# Side-chain changes in a nanobody against a desulfoferrodoxin iron-binding domain

A phenylalanine at the very end of the target chain bordered a site of aliphatic side chains flanked by glutamates. The target was a desulfoferrodoxin ferrous iron-binding domain-containing protein from Actinomycetota, and the binder was a nanobody. All structures and binding outcomes were computed, not measured.

Target: MEVQTATDPAKLTETEEKHIPIIEIEGTEVVVKIGKKAHPMEEDHFIEWIELYQNSHLLSRKNLRPGRKPETLFHLRGEEGSLYAIAFCNKHGAWQSEEIF

Starting nanobody: EVQLVESGGGTVQPGGSLRLSCEVSGTTRNIYAKGWDRQAPGKQRELVATISFGGRTKYADSVKGRFAISRDKDKNTVYLEMNNLKPEDTAVYYCDVVRKEPFSSEYHHSWGQGTQVTVSS

Here is the predicted structure of the unmutated complex.
């Protein structure tokens, strides 16, 4: 599965604005939102799951359902290393956030 | 909205040690790095040490091997252990918290009020 990223981080396309995950950190809590503009969450078009990686290892995957907000919360366990998230859209594939070192 | 409280400064003789602490509170969203800057009389503020969200450290050449930055994620506190202090380390030391919004190229610094470190014979 190919993972899509921003082509120009300074100027996201409309599709990128709806798909690239946004990571917000507060202490040990991480909220991942898809994306800068909220992605649709309809029966035939929605974000199926969000994964959070730390130090290149999968911490967890959260499955989403239509009708919910395109976001989820993760709890870190004090581990070190960079973070990134991957989200999967049932129509437009997988999208990766910028990496937070 | 970020509140920074530094402590641990003081006066020591050359070769002495000090440990600085900075407690970070208030709005702590999207803090990507914490660190220490310093400013000696008549000089520009300079970076001393940083620690990133992921734990990567960087040091000014003048302090490598003598200073160590660390943190306590549970208490949201950052430390600077200063060993083998020299007169040229005399300065006001500032806690420096760096925030970055997603997909921004701009880093936003917040500094505390500073704590004085004086190294004199």
């Amino acid at each position: 599965m190919e993972v899509q990223t921003a082509t120009d981080p300074a100027k996201l396309t409309e599709t990128e604005e709806k798909h690239i995950p946004i990571i917000e950190i507060e202490g040990t809590e991480v909220v991942v939102k898809i994306g800068k503009k909220a992605h649709p969450m309809e029966e035939d078009h929605f974000i199926e799951w969000i994964e959070l990686y730390q130090n290149s290892h999968l911490l967890s995957r959260k499955n989403l359902r239509p009708g919910r907000k395109p976001e989820t919360l993760f709890h870190l366990r004090g581990e070190e290393g960079s973070l990134y998230a991957i989200a999967f859209c049932n129509k437009h594939g997988a999208w990766q956030s910028e990496e937070i070192f | 909205e970020v509140q920074l409280v530094e402590s641990g400064g003081g006066t020591v003789q050359p070769g002495g040690s000090l440990r600085l602490s900075c407690e970070v509170s208030g709005t702590t969203r999207n803090i990507y790095a914490k660190g220490w800057d310093r400013q000696a009389p008549g000089k520009q503020r300079e970076l001393v040490a940083t620690i990133s969200f992921g734990g990567r450290t960087k040091y000014a050449d003048s302090v490598k091997g003598r200073f160590a930055i660390s943190r306590d994620k549970d208490k949201n506190t950052v430390y600077l252990e200063m060993n083998n202090l020299k007169p040229e380390d005399t300065a006001v030391y500032y806690c420096d918290v760096v925030r970055k919004e997603p997909f921004s190229s701009e880093y936003h610094h917040s500094w505390g009020q500073g704590t004085q470190v004086t190294v004199s014979s």

Numbering is sequential along each chain, not by an antibody scheme. Each round altered the incumbent, the best nanobody up to that point.

## 1. Glycine 54 to serine

The variant with glycine 54 changed to serine was predicted to bind less tightly than the incumbent. In CDR2, Gly54 had formed backbone hydrogen bonds with target Gly81 and Phe101. The variant could not be placed reliably, suggesting little room for a side chain here.

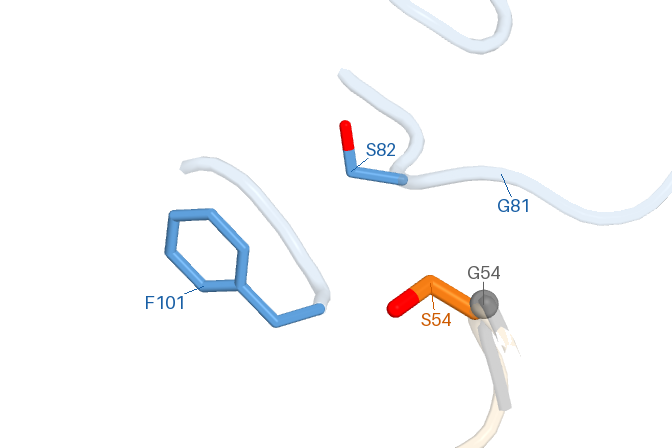
Glycine 54 to serine near target Gly81, Ser82 and Phe101, with the old side chain gray, the new one orange and target residues blue. Here and below, any dashes link polar atoms that lie close in one sampled model; a bond that most other predictions lack is treated as absent in the text.

## 2. Threonine 28 to glycine, asparagine 30 to aspartate

Changing threonine 28 to glycine and asparagine 30 to aspartate was predicted to be strongly unfavorable. In CDR1, Thr28 had grazed target Ile25 and Glu26, while Asn30 had hydrogen-bonded to the Ile25 backbone. No dependable complex emerged. Added negative charge near glutamates or a looser loop could have been responsible.

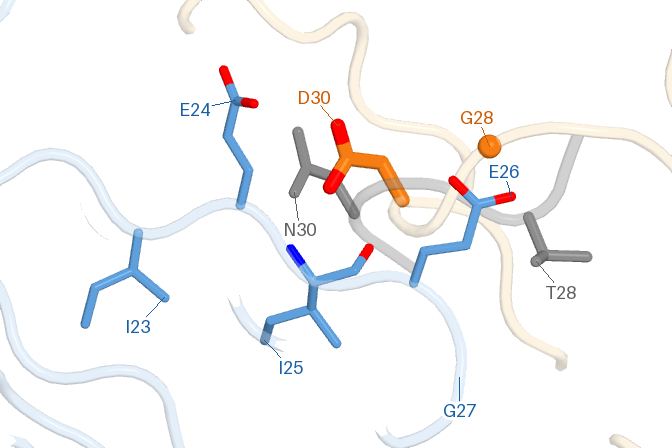
Threonine 28 to glycine and asparagine 30 to aspartate, overlaid on the earlier pose beside target Ile25 and Glu26.

## 3. Lysine 100 to tyrosine

For predicted binding, lysine 100 to tyrosine was highly detrimental. Lys100 in CDR3 had formed a salt bridge with target Glu98, which a neutral ring cannot replace. That loss probably explained the variant's uncertain placement.

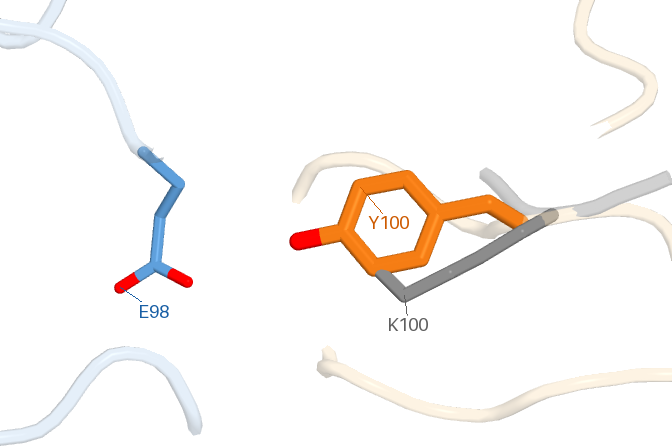
Lysine 100 to tyrosine beside target Glu98.

## 4. Proline 102 to lysine, phenylalanine 103 to tyrosine

With proline 102 changed to lysine and phenylalanine 103 to tyrosine, interaction was expected to be strongly disfavored. These CDR3 residues had both rested on target Ile22, and Phe103 had also reached Leu12, Ile20 and Glu98. The binding mode became uncertain, and neither change could be singled out.

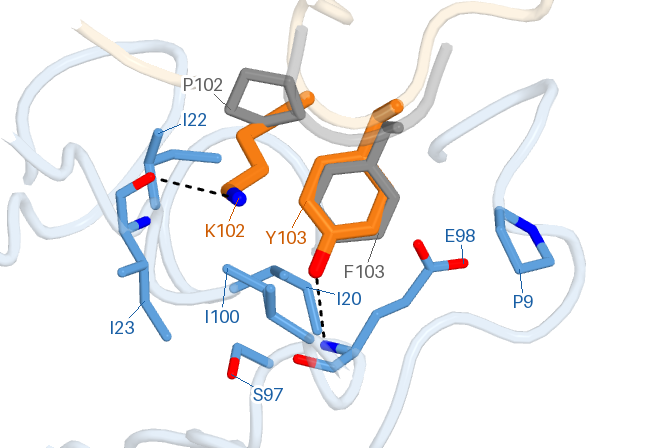
Proline 102 to lysine and phenylalanine 103 to tyrosine near target Ile20, Ile22 and Glu98.

## 5. Tyrosine 32 to leucine

The model suggested that tyrosine 32 to leucine left binding about the same. The CDR1 ring had lain against target Ile100, which the smaller leucine only brushed. That packing apparently mattered little in this design, and the incumbent stayed.

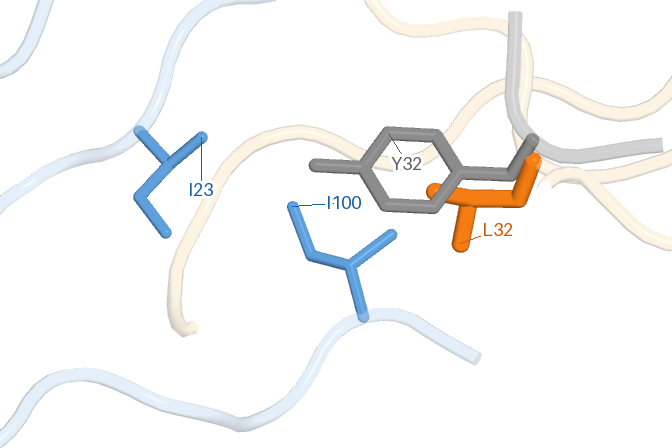
Tyrosine 32 to leucine near target Ile23 and Ile100.

## 6. Threonine 28 to asparagine

Threonine 28 to asparagine produced essentially no change in predicted affinity. Both small polar residues only skimmed target Ile25 and Glu26, with asparagine also grazing Gly27. Binder Lys73 lost its hydrogen bond to the target Glu79 backbone without evident cost. Threonine was retained.

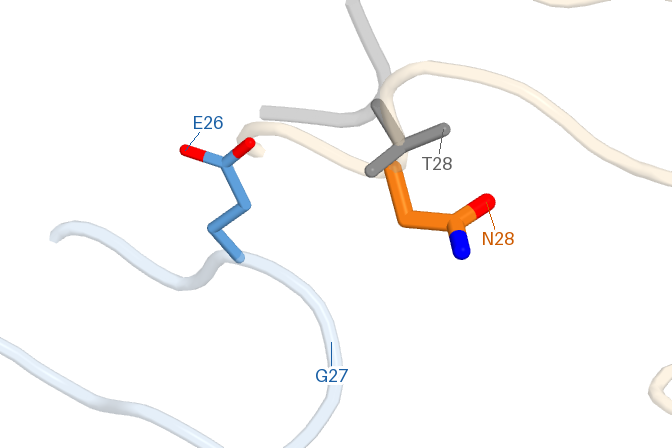
Threonine 28 to asparagine beside target Glu26 and Gly27.

## 7. Serine 52 to leucine, phenylalanine 53 to tyrosine

The variant combining serine 52 to leucine with phenylalanine 53 to tyrosine was predicted to bind more tightly and became the incumbent. In CDR2, Leu52 traded a hydrogen bond to the target Phe101 backbone for packing against that residue. Tyr53 kept the ring's contacts with target Ile25, Leu76, Leu83 and Ile100 and added a hydrogen bond to the Gly27 backbone.

Elsewhere, binder Arg29 and Lys75 gained packing on target Glu26 and Gly27, respectively, while binder Arg56 and Lys73 lost contacts. This round could not divide credit between the changes.

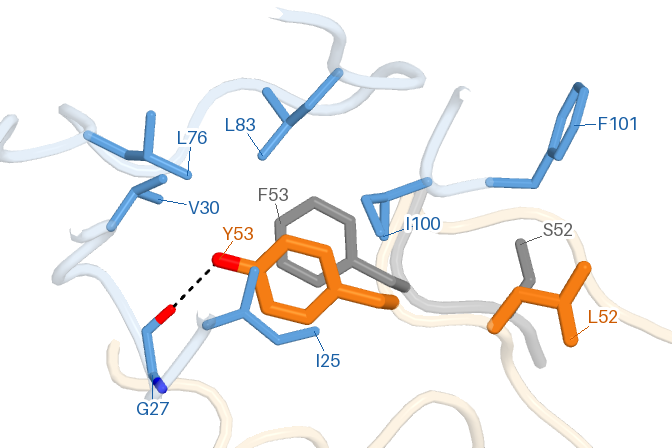
Serine 52 to leucine and phenylalanine 53 to tyrosine among target Ile25, Gly27, Leu76, Leu83, Ile100 and Phe101.

## 8. Tyrosine 32 to phenylalanine

Tyrosine 32 to phenylalanine had a strongly unfavorable computed effect. In this incumbent Tyr32 touched target Ile25 and Ile100, whereas phenylalanine held no stable contact. The packing gained by binder Arg29 and Lys75 also vanished. Leucine had been tolerated without a hydroxyl, so the position may have become more sensitive after round 7.

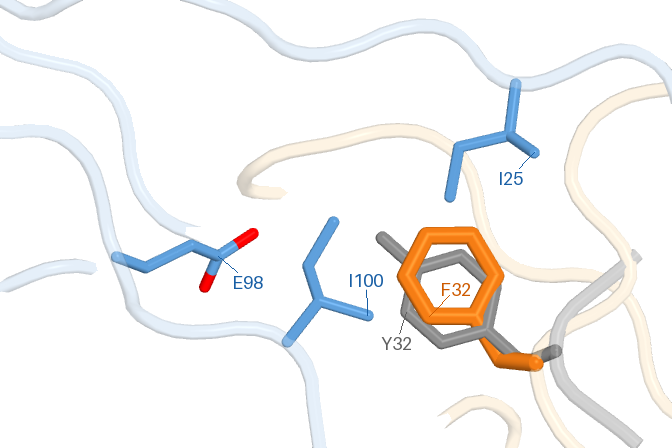
Tyrosine 32 to phenylalanine near target Ile25 and Ile100.

## 9. Threonine 28 to methionine

In terms of modeled binding, threonine 28 to methionine was very harmful. Thr28 by now hydrogen-bonded to target Glu26, and the variant found no convincing pose. A long nonpolar side chain probably suited this acidic edge less than threonine or asparagine.

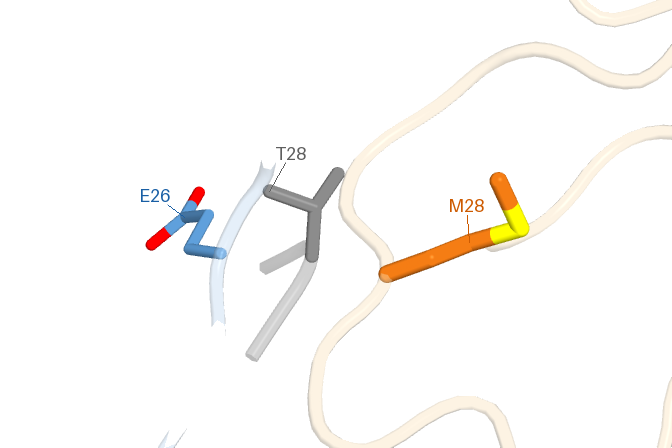
Threonine 28 to methionine beside target Glu26.

## 10. Tyrosine 53 to phenylalanine, proline 102 to glycine

Changing tyrosine 53 to phenylalanine and proline 102 to glycine was expected to disfavor the interaction. Binder residue 53 lost its contacts with target Gly27 and Leu76, though it gained a backbone hydrogen bond with Phe101. Gly102 only grazed target Ile22, and binder Thr28, Lys75 and Phe103 each lost a contact. Either change could have contributed.

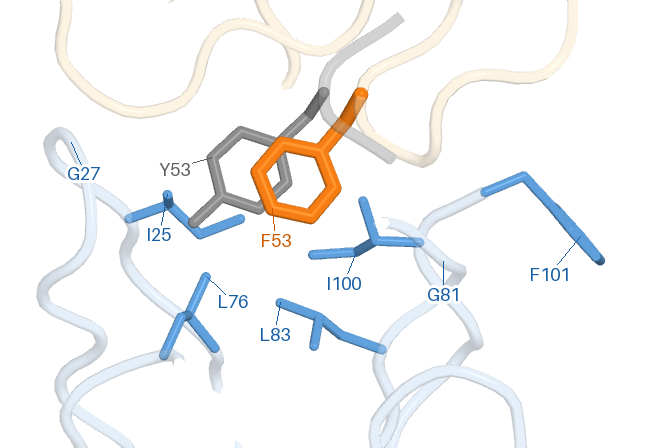
Tyrosine 53 to phenylalanine near target Ile25, Gly27, Leu76 and Phe101.

## 11. Glycine 54 to leucine, proline 102 to leucine

Modeling indicated that glycine 54 to leucine with proline 102 to leucine greatly loosened binding. No reliable pose remained to show either the backbone pairing with target Gly81 and Phe101 or the packing on Ile22. Crowding at binder position 54 would fit round 1, although the proline was lost too.

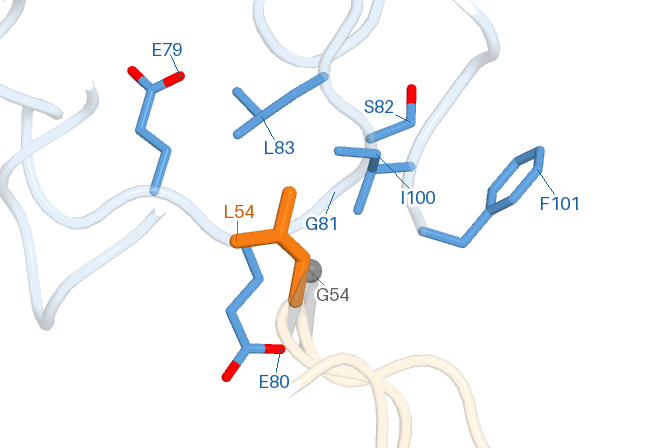
Glycine 54 to leucine near target Gly81, Leu83 and Phe101.

## 12. Valine 98 to alanine

Valine 98 to alanine gave a predicted gain of affinity and was carried forward. Neither residue at this CDR3 position steadily touched the target. Binder Tyr53 gained packing on target Gly27, and binder Phe103 left target Leu12. These shifts did not clearly explain the gain, which may have been indirect.

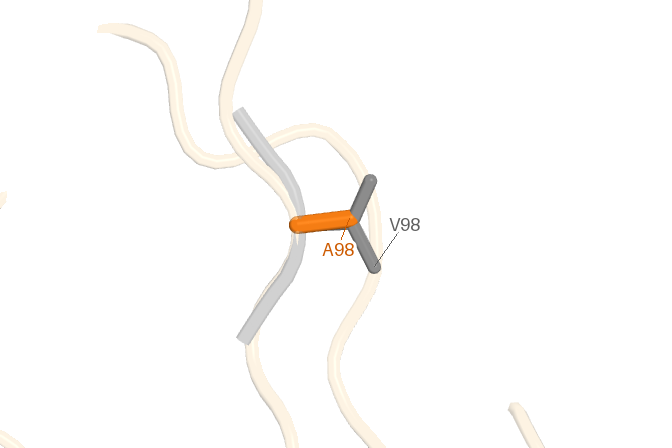
Valine 98 to alanine, with no target residue close enough to be drawn.

## 13. Glycine 54 to phenylalanine, glycine 55 to histidine

The variant pairing glycine 54 to phenylalanine with glycine 55 to histidine was predicted to bind far less tightly. Gly54 had paired with the target Gly81 backbone, and Gly55 had skimmed Glu80. The complex could not be modeled with confidence, plausibly because two rings crowded this close approach.

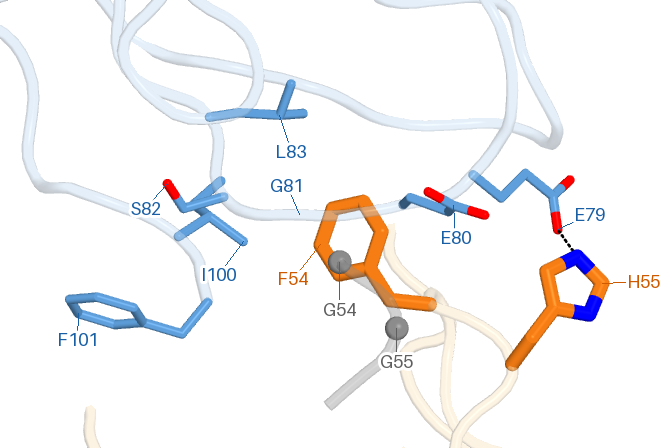
Glycine 54 to phenylalanine and glycine 55 to histidine near target Glu80, Gly81 and Phe101.

## 14. Lysine 100 to arginine, phenylalanine 103 to asparagine

Lysine 100 to arginine with phenylalanine 103 to asparagine was computed to be favorable, and both entered the incumbent. Arg100 preserved the salt bridge to target Glu98. Asn103 kept the packing and backbone hydrogen bond to Glu98 but gave up target Pro9, Ile20 and Ile22. The ring was thus dispensable here. Arginine may pair better with the carboxylate, but neither change was tested alone.

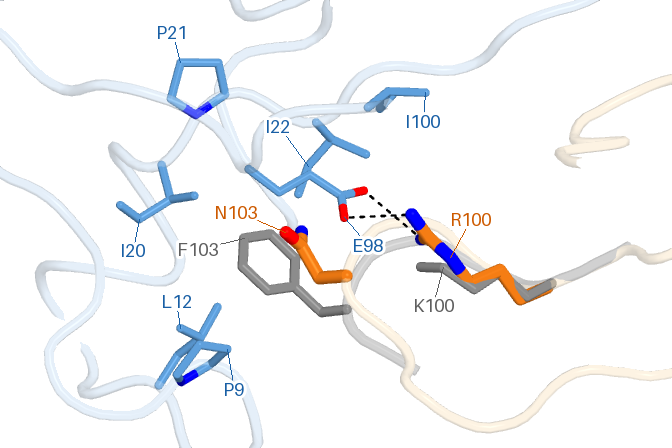
Lysine 100 to arginine and phenylalanine 103 to asparagine near target Pro9, Ile20, Ile22 and Glu98.

## 15. Tyrosine 32 to asparagine, tyrosine 53 to tryptophan

For predicted binding, tyrosine 32 to asparagine with tyrosine 53 to tryptophan was severely detrimental. Both tyrosines had rested on target Ile25 and Ile100, and the variant had no trustworthy pose. Asparagine may have covered too little nonpolar surface, or tryptophan may have been too large.

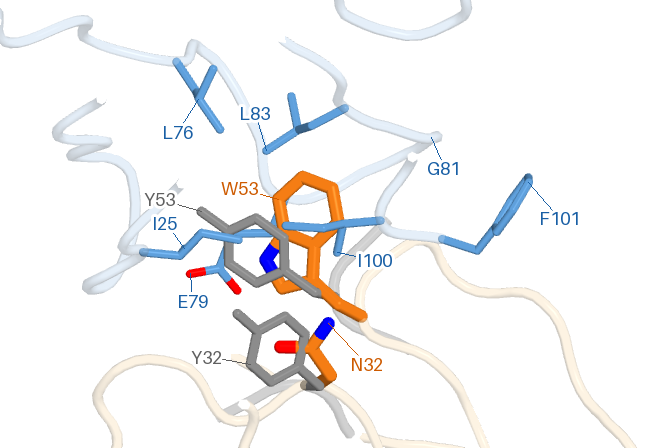
Tyrosine 32 to asparagine and tyrosine 53 to tryptophan near target Ile25, Leu76, Leu83 and Ile100.

## 16. Tyrosine 53 to phenylalanine

With tyrosine 53 changed to phenylalanine alone, interaction was expected to weaken. The ring still met target Ile25, Leu76, Leu83 and Ile100 but lost its packing and hydrogen bond with Gly27. This isolated the hydroxyl's value and suggested that it had contributed in round 7.

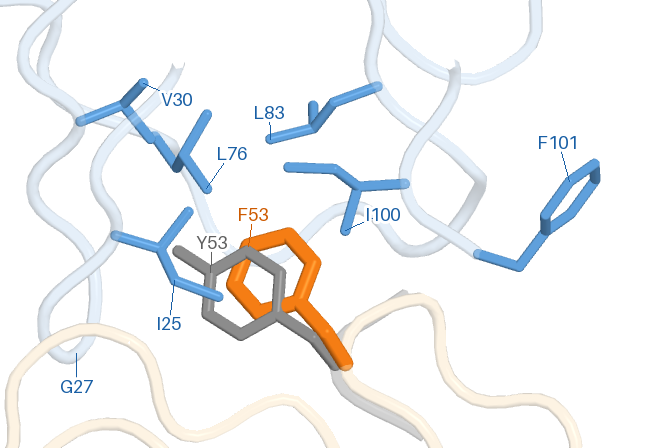
Tyrosine 53 to phenylalanine near target Ile25, Gly27, Leu76, Leu83 and Ile100.

## 17. Tyrosine 32 to aspartate

The model suggested that tyrosine 32 to aspartate loosened binding sharply, and the variant's placement was uncertain. A short charged side chain was probably a poor substitute for a ring against target Ile25 and Ile100.

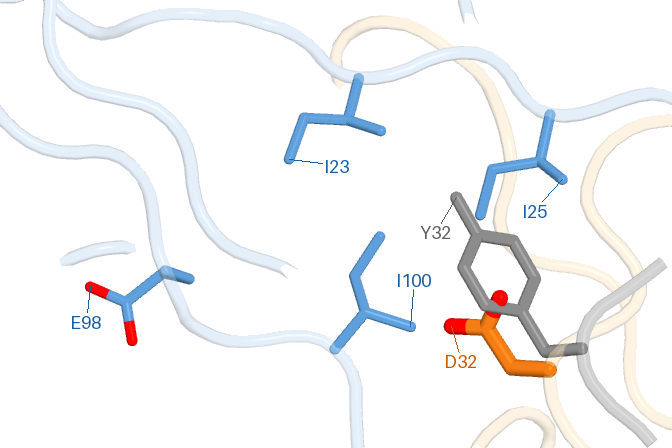
Tyrosine 32 to aspartate near target Ile25, Glu98 and Ile100.

## The resulting design

The best design came from round 14 and carried five changes: serine 52 to leucine, phenylalanine 53 to tyrosine, valine 98 to alanine, lysine 100 to arginine and phenylalanine 103 to asparagine. It was predicted to bind far better than the start, with a confidently modeled interface.

Final nanobody: EVQLVESGGGTVQPGGSLRLSCEVSGTTRNIYAKGWDRQAPGKQRELVATILYGGRTKYADSVKGRFAISRDKDKNTVYLEMNNLKPEDTAVYYCDVARREPNSSEYHHSWGQGTQVTVSS

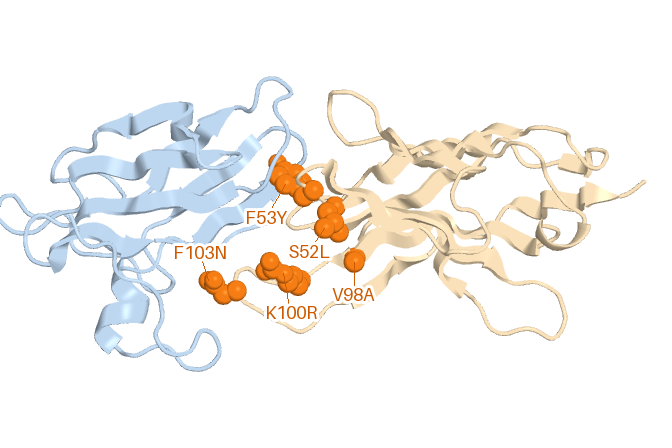
The final complex, with the target pale blue, the binder pale orange and side chains that differ from the start as orange spheres.

## What the target wanted from a binder

The predictions favored tyrosine at binder position 53, with its ring on target Ile25, Leu76, Leu83 and Ile100 and its hydroxyl reaching the Gly27 backbone. Around it, they favored binder Leu52 against target Phe101, Gly54 against target Gly81, and Tyr32 over target Ile25 and Ile100.

At the acidic edges, they favored a positive residue at binder position 100 for target Glu98 and a small polar one at 28 for target Glu26. Binder Asn30, Arg71 and Pro102 kept contacts with target Ile25, Glu80 and Ile22, respectively, though none was varied alone. Alanine was preferred to valine at binder position 98, and asparagine sufficed at 103 alongside Arg100.

The predictions argued against adding a side chain at binder position 54, removing the charge at 100, placing methionine at 28, and using phenylalanine or aspartate at 32.